User: How can a small helical protein hold on to a surface where greasy side chains, which favor burial, lie beside charged ones, which favor water? The target is a bacterial SCP2 domain-containing protein, and the binder is a 73-residue minibinder.

Target: MSSRAAPPDDISPESFFTNWVPAAVASDPSRRDRLGASAHDLEFTLEGEGGGVFGVHIADGAVRGSVGALEHADLRVRLDVSTWRALNRGELSAPEAFLRRRVHLRGNLFLAVKLHVILG

Starting binder: LDPFTEALVEQARNHPESRRNMERDVALLERMERRLEREVRETGSEAARRALEETRGELRLYRQVRAEAARRS

In silico complex, binder last:
């Protein structure tokens, strides 16, 4: 089951990755079930003003966030801050963002499917 | 196929570790589907129905990728 709650419109990227996402996963049993026993590290680079580089760490049915580049990542995601906000607000869909090259993915693309279920 | 699904097919064909991870997820999703089908049948829960719909959608995608990757082999 996917949560329909959106993050606050003005949430910072750091708060989103380190607080909001982990809490959203922890509060939703179906998201925890979907993660299973898999362990993965994902890196997000948000370009532009107010952006940064963040990690998302999946393990034991939970998610943890970090600040800074990862030495190793199973998937690296790159997008502008404006694209990230449009996605959070439901103004742009993840498939459309990929099609229009607003989001760039490198690594294990099947993890992007898992992220969509968790985040979207 | 849309561009993202095409990319998944190519990755499943070319990267055994990614394919193995996909198959592990398929097995998980099939177990979730059976549990959710039972829950919907027994309770009528709207949350369970939505989760079942999502699970089935993800399974459809992975099964499409698996079939197409096999066809191109």
């Amino acid at each position: 089951m996917s949560s329909r709650a959106a993050p606050p419109d003005d949430i910072s990227p750091e708060s989103f990755f380190t607080n909001w996402v982990p809490a959203a996963v922890a509060s939703d049993p179906s998201r925890r079930d979907r993660l299973g026993a898999s362990a993965h590290d994902l890196e997000f680079t948000l370009e532009g003003e107010g952006g940064g580089v963040f990690g998302v760490h999946i393990a034991d049915g939970a998610v943890r966030g970090s600040v800074g580049a990862l030495e190793h990542a199973d998937l690296r995601v790159r997008l502008d801050v404006s694209t990230w906000r449009a996605l959070n607000r439901g103004e742009l869909s993840a498939p459309e963002a990929f099609l229009r090259r607003r989001v760039h993915l490198r690594g294990n693309l099947f993890l992007a499917v898992k992220l969509h279920v968790i985040l979207g | 196929l849309d561009p993202f699904t095409e990319a998944l097919v190519e990755q499943a064909r070319n990267h055994p570790e990614s394919r193995r991870n996909m198959e592990r997820d398929v097995a998980l999703l099939e177990r979730m589907e059976r549990r959710l089908e039972r829950e919907v049948r027994e309770t009528g829960s709207e949350a369970a129905r939505r989760a079942l719909e999502e699970t089935r959608g993800e399974l459809r995608l992975y099964r499409q990728v698996r079939a197409e990757a096999a066809r191109r082999s």

Expert: It has to accommodate both. The binder starts with three helices covering the target's hydrophobic Phe98, Leu99, Leu109, Phe110 and Val113, and forms salt bridges to the target's Asp33, Arg34 and Lys114. All structures and changes in affinity here, including neutral ones, are computed estimates rather than measurements.

User: The binder's Ala7, in helix 1, only grazes the target's Leu109. What does A7M do?

Expert: Predicted affinity decreases. Methionine reaches the target's Phe98 and Leu109, while the binder's Glu58 shifts from target Val113 to Val117. The added bulk may disturb how the helices sit.

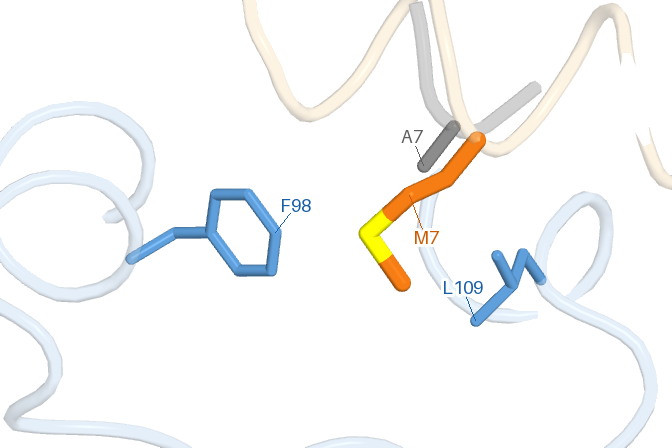
A7M beside target Phe98 and Leu109, with the old side chain gray, the new one orange and target residues blue. Each close-up shows one of several predicted models, with close polar atoms joined by dashes; some don't hold up in repeat predictions, and the text doesn't count them.

User: Met32, in binder helix 2, lies against the target's Asp33 and Arg34. What about M32L?

Expert: Predicted affinity is essentially unchanged, so the starting design remains the running best. Leucine touches only Asp33, suggesting that methionine's contact with Arg34 matters little.

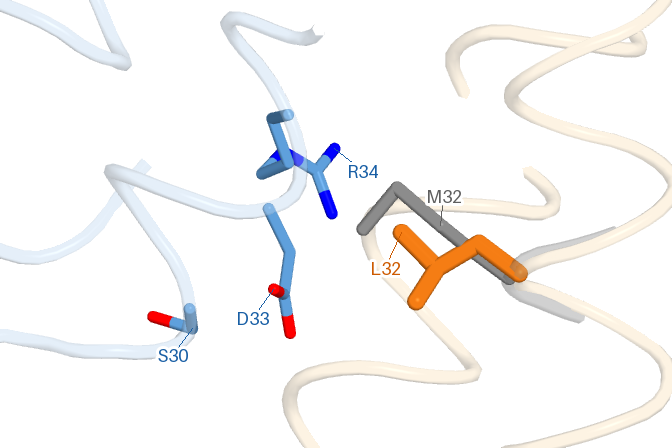
M32L with target Ser30, Asp33 and Arg34.

User: In binder helix 3, Tyr62 hydrogen-bonds to the target's Arg34 and packs against its Phe110 and Val113. How does Y62F fare?

Expert: Predicted affinity increases, and this mutant becomes the running best. Phenylalanine gives up the hydrogen bond but keeps both hydrophobic contacts. Perhaps that bond does not repay the cost of taking a hydroxyl out of water.

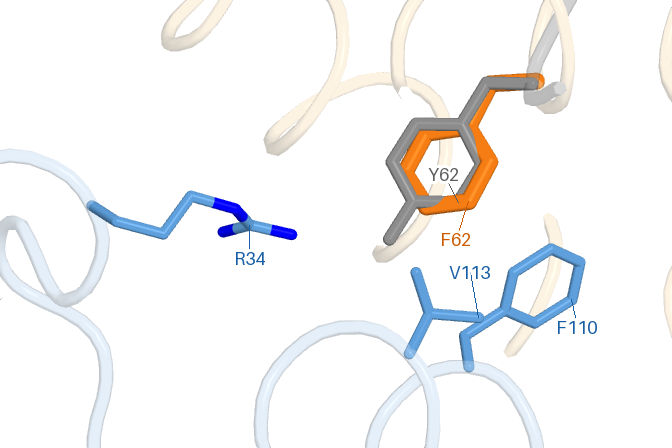
Y62F with target Arg34, Phe110 and Val113.

User: The binder's Gln11, in helix 1, hydrogen-bonds to the target backbone at Gly107 and Leu109 and rests on Asn108 and Leu109. What follows from Q11E?

Expert: The mutant has lower predicted affinity. Glutamate touches the target's Phe110 instead, and the backbone bonds disappear. Glutamine's amide can both donate and accept hydrogen bonds, whereas a carboxylate only accepts, which probably suits this loop less well.

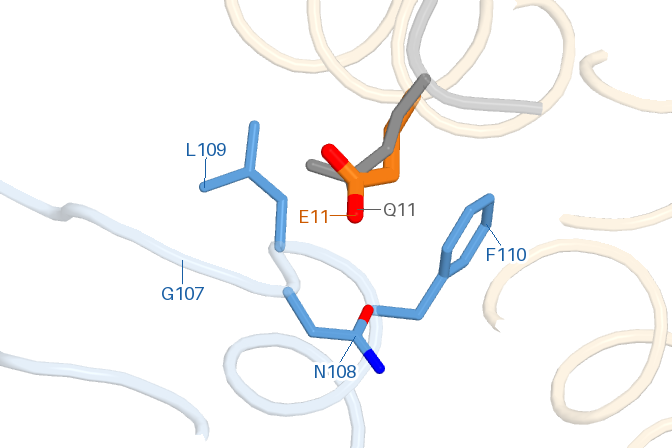
Q11E with target Gly107, Asn108, Leu109 and Phe110.

User: Arg35, in binder helix 2, forms a salt bridge with the target's Asp33. What happens with R35E?

Expert: Predicted affinity decreases sharply. Glutamate finds no stable partner, and the bridge from binder Asp25 to target Arg34 also breaks. The likely cause is that attraction to Asp33 turns into repulsion.

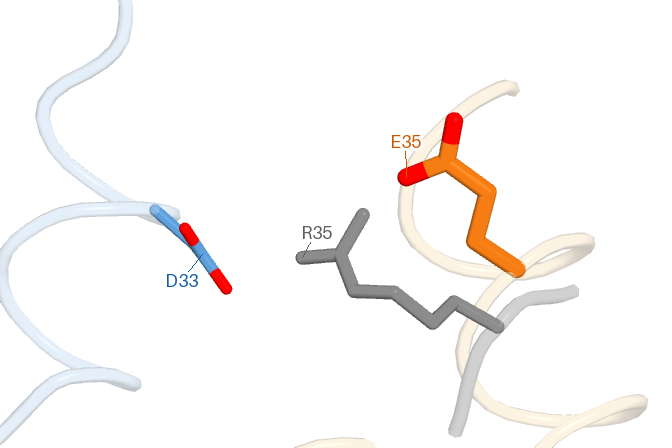
R35E with target Asp33.

User: The binder's Phe4, in helix 1, sits on the target's Phe98 and Val113. And F4V?

Expert: Predicted affinity is much lower. Valine touches the target's Phe98 and Leu99 but misses Val113. Contacts also shift around target Arg34, which gains a hydrogen bond from binder Thr55 but loses its bridge to binder Asp25. Valine seems too small to anchor this end.

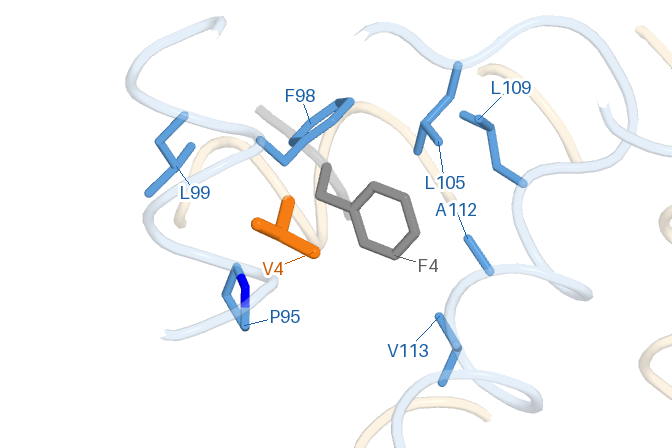
F4V with target Phe98, Leu99 and Val113 among the surrounding residues.

User: Back at the binder's Gln11, with its bonds to the target's loop backbone, what does Q11W give?

Expert: A large decrease in predicted affinity. The mutant cannot be placed reliably on the target, so its contacts are unknown. Like glutamate, tryptophan lacks the amide that appears to fit this loop, and it is far bulkier.

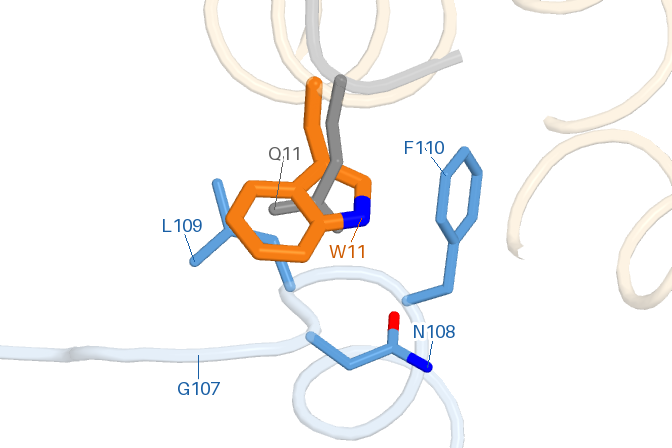
Q11W laid onto the earlier design's pose, with target Gly107, Asn108, Leu109 and Phe110.

User: Ala12, in binder helix 1, touches the target's Phe110. How about A12Y?

Expert: Here predicted affinity decreases. Tyrosine still touches Phe110, but the target's Arg34 trades its bridge to binder Asp25 for bonds to binder Ala51, Glu54 and Thr55. The large ring may nudge the binder into a less favorable position.

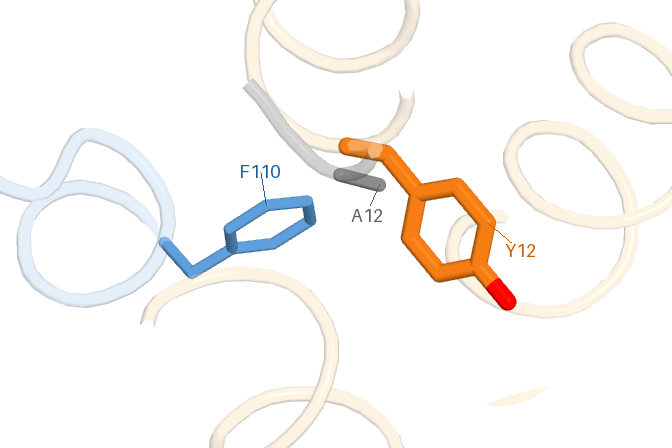
A12Y with target Phe110.

User: Leu28, in binder helix 2, packs against the target's Arg34. What is the effect of L28F?

Expert: Predicted affinity is lower. The ring lies on the target's Gly36 instead, and Arg34 switches a salt bridge from binder Asp25 to Glu54. The binder's Ser18 also loses target Phe110. Leucine's shape may help hold the arginine in place.

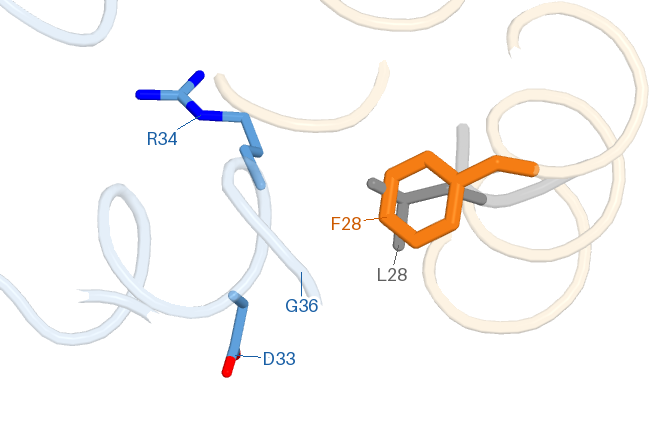
L28F with target Asp33, Arg34 and Gly36.

User: What if the binder's Phe4, resting on target Phe98 and Val113, undergoes the replacement F4G?

Expert: Predicted affinity decreases steeply, and no trustworthy binding arrangement emerges. Together with valine, this suggests that the position needs a large hydrophobic side chain. Glycine may also loosen the helix.

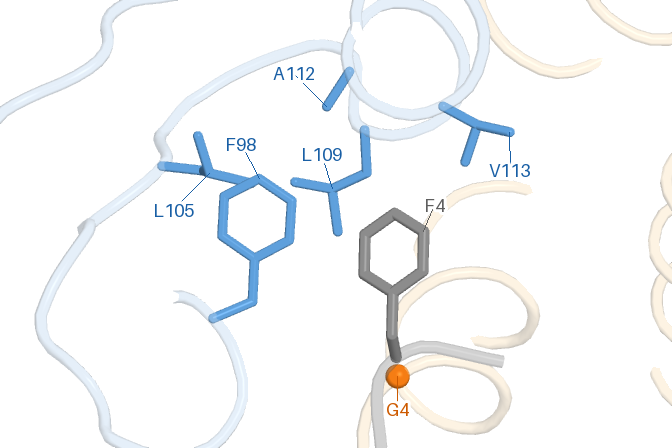
F4G with target Phe98, Leu105, Leu109, Ala112 and Val113.

User: And L28A, at the binder's leucine against target Arg34?

Expert: This mutant's predicted affinity is lower than the running best's. Alanine makes no lasting target contact, and Arg34 again swaps binder Asp25 for Glu54. Larger and smaller side chains cause the same switch, pointing to a need for leucine's particular fit.

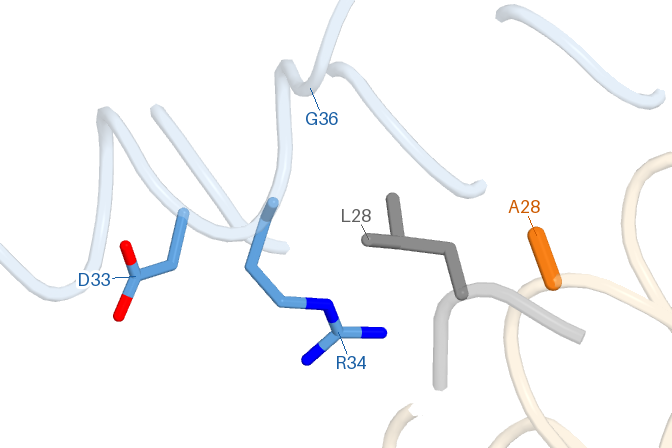
L28A with target Asp33, Arg34 and Gly36.

User: Asn21, in binder helix 2, just brushes the target's Asn108. What does N21E do?

Expert: Predicted affinity is higher, so N21E joins Y62F in the running best. Glutamate hydrogen-bonds to the target's His40 and Asn108, and binder Gln11 picks up target Phe110. The longer side chain probably reaches donors that asparagine cannot.

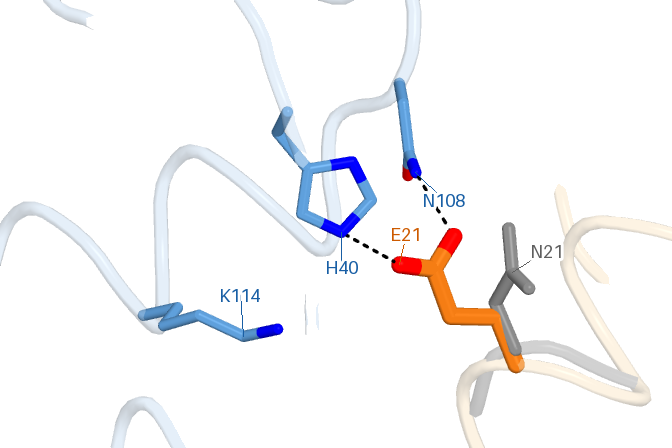
N21E with target His40, Asn108 and Lys114.

User: Leu8, in binder helix 1, nestles against the target's Leu109 and Phe110. What comes of L8W?

Expert: Predicted affinity is far lower, and the modelled placement is too uncertain to describe contacts. Tryptophan is plausibly too large for a space that leucine already fills.

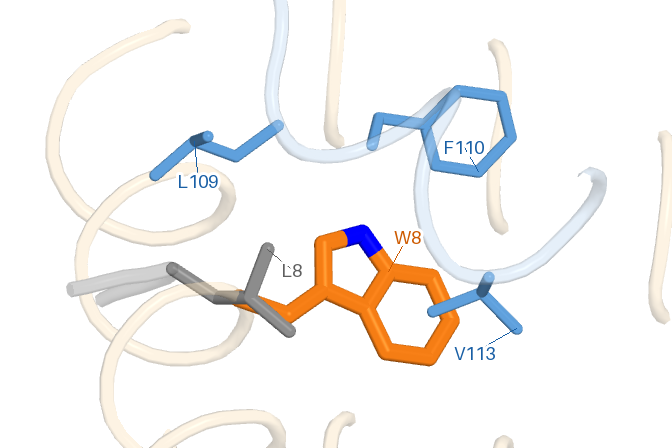
L8W with target Leu109, Phe110 and Val113.

User: Arg50, in binder helix 3, makes only glancing contact with the target's Ser2 and Ser3. What about R50E?

Expert: Predicted affinity holds about level, and the replacement is not kept. Glutamate hydrogen-bonds to Ser3, but a bond to an exposed, probably mobile chain end may be worth little.

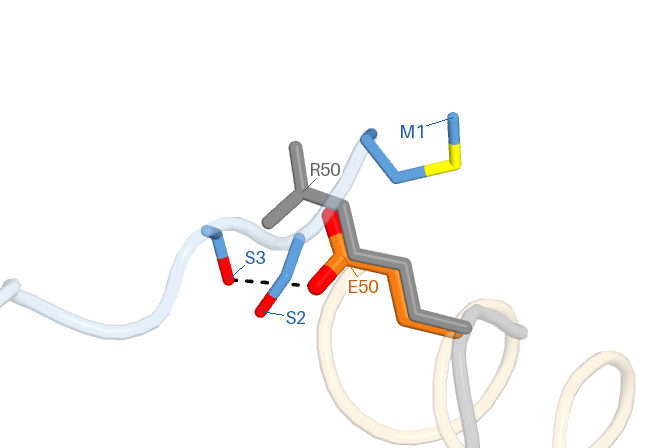
R50E with target Met1, Ser2 and Ser3.

User: Ala47, also in binder helix 3, has no persistent target contact. How does A47E compare?

Expert: There is no appreciable change in predicted affinity, and the running best stands. Glutamate finds no steady partner either, presumably staying in water.

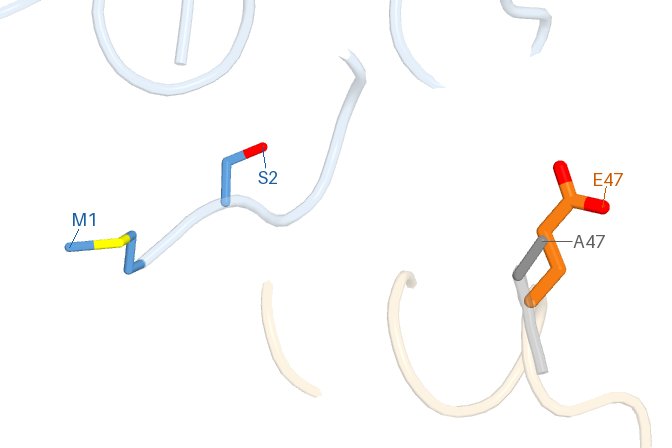
A47E with target Met1 and Ser2.

User: Ser18, in binder helix 2, touches the target's Phe110. What happens with S18Y?

Expert: Predicted affinity increases, and the replacement enters the running best. Tyrosine spreads over the target's Gly107, Asn108 and Phe110. The binder's Gln11 loses its packing on Asn108 and Phe110, and its Ala12 leaves Phe110, but the ring likely covers this surface more effectively.

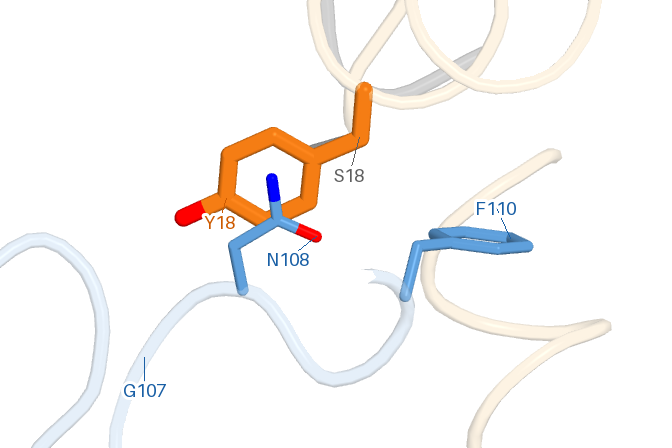
S18Y with target Gly107, Asn108 and Phe110.

User: Which design comes out best overall?

Expert: The one carrying Y62F, N21E and S18Y, with far higher predicted affinity than the start and a confidently modelled interface.

Final binder: LDPFTEALVEQARNHPEYRREMERDVALLERMERRLEREVRETGSEAARRALEETRGELRLFRQVRAEAARRS

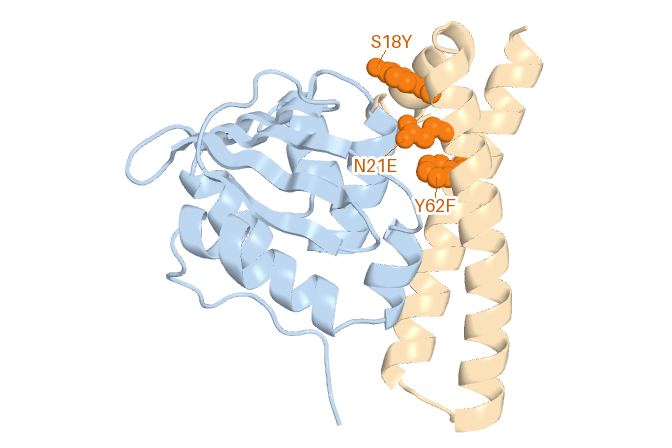
The whole final complex, with the target pale blue, the binder pale orange and side chains that differ from the start as orange spheres.

User: What does this target want from a binder?

Expert: The predictions favor closely fitted hydrophobic cover for the target's Phe98, Leu109, Phe110 and Val113: a large ring at binder position 4, leucine at 8, tyrosine at 18 and phenylalanine at 62. Around that patch, they favor glutamine at binder position 11 for the target's loop backbone, glutamate at 21 for its His40 and Asn108, and arginine at 35 for its Asp33. Binder Leu28 appears to support the bridge from binder Asp25 to target Arg34, which several mutants with lower predicted affinity lose. The replacements at binder positions 32, 47 and 50 make little difference.

The predictions argue against shrinking binder position 4, adding bulk at 7, 8 or 12, giving up the amide at 11, resizing 28, or placing a negative charge opposite the target's Asp33.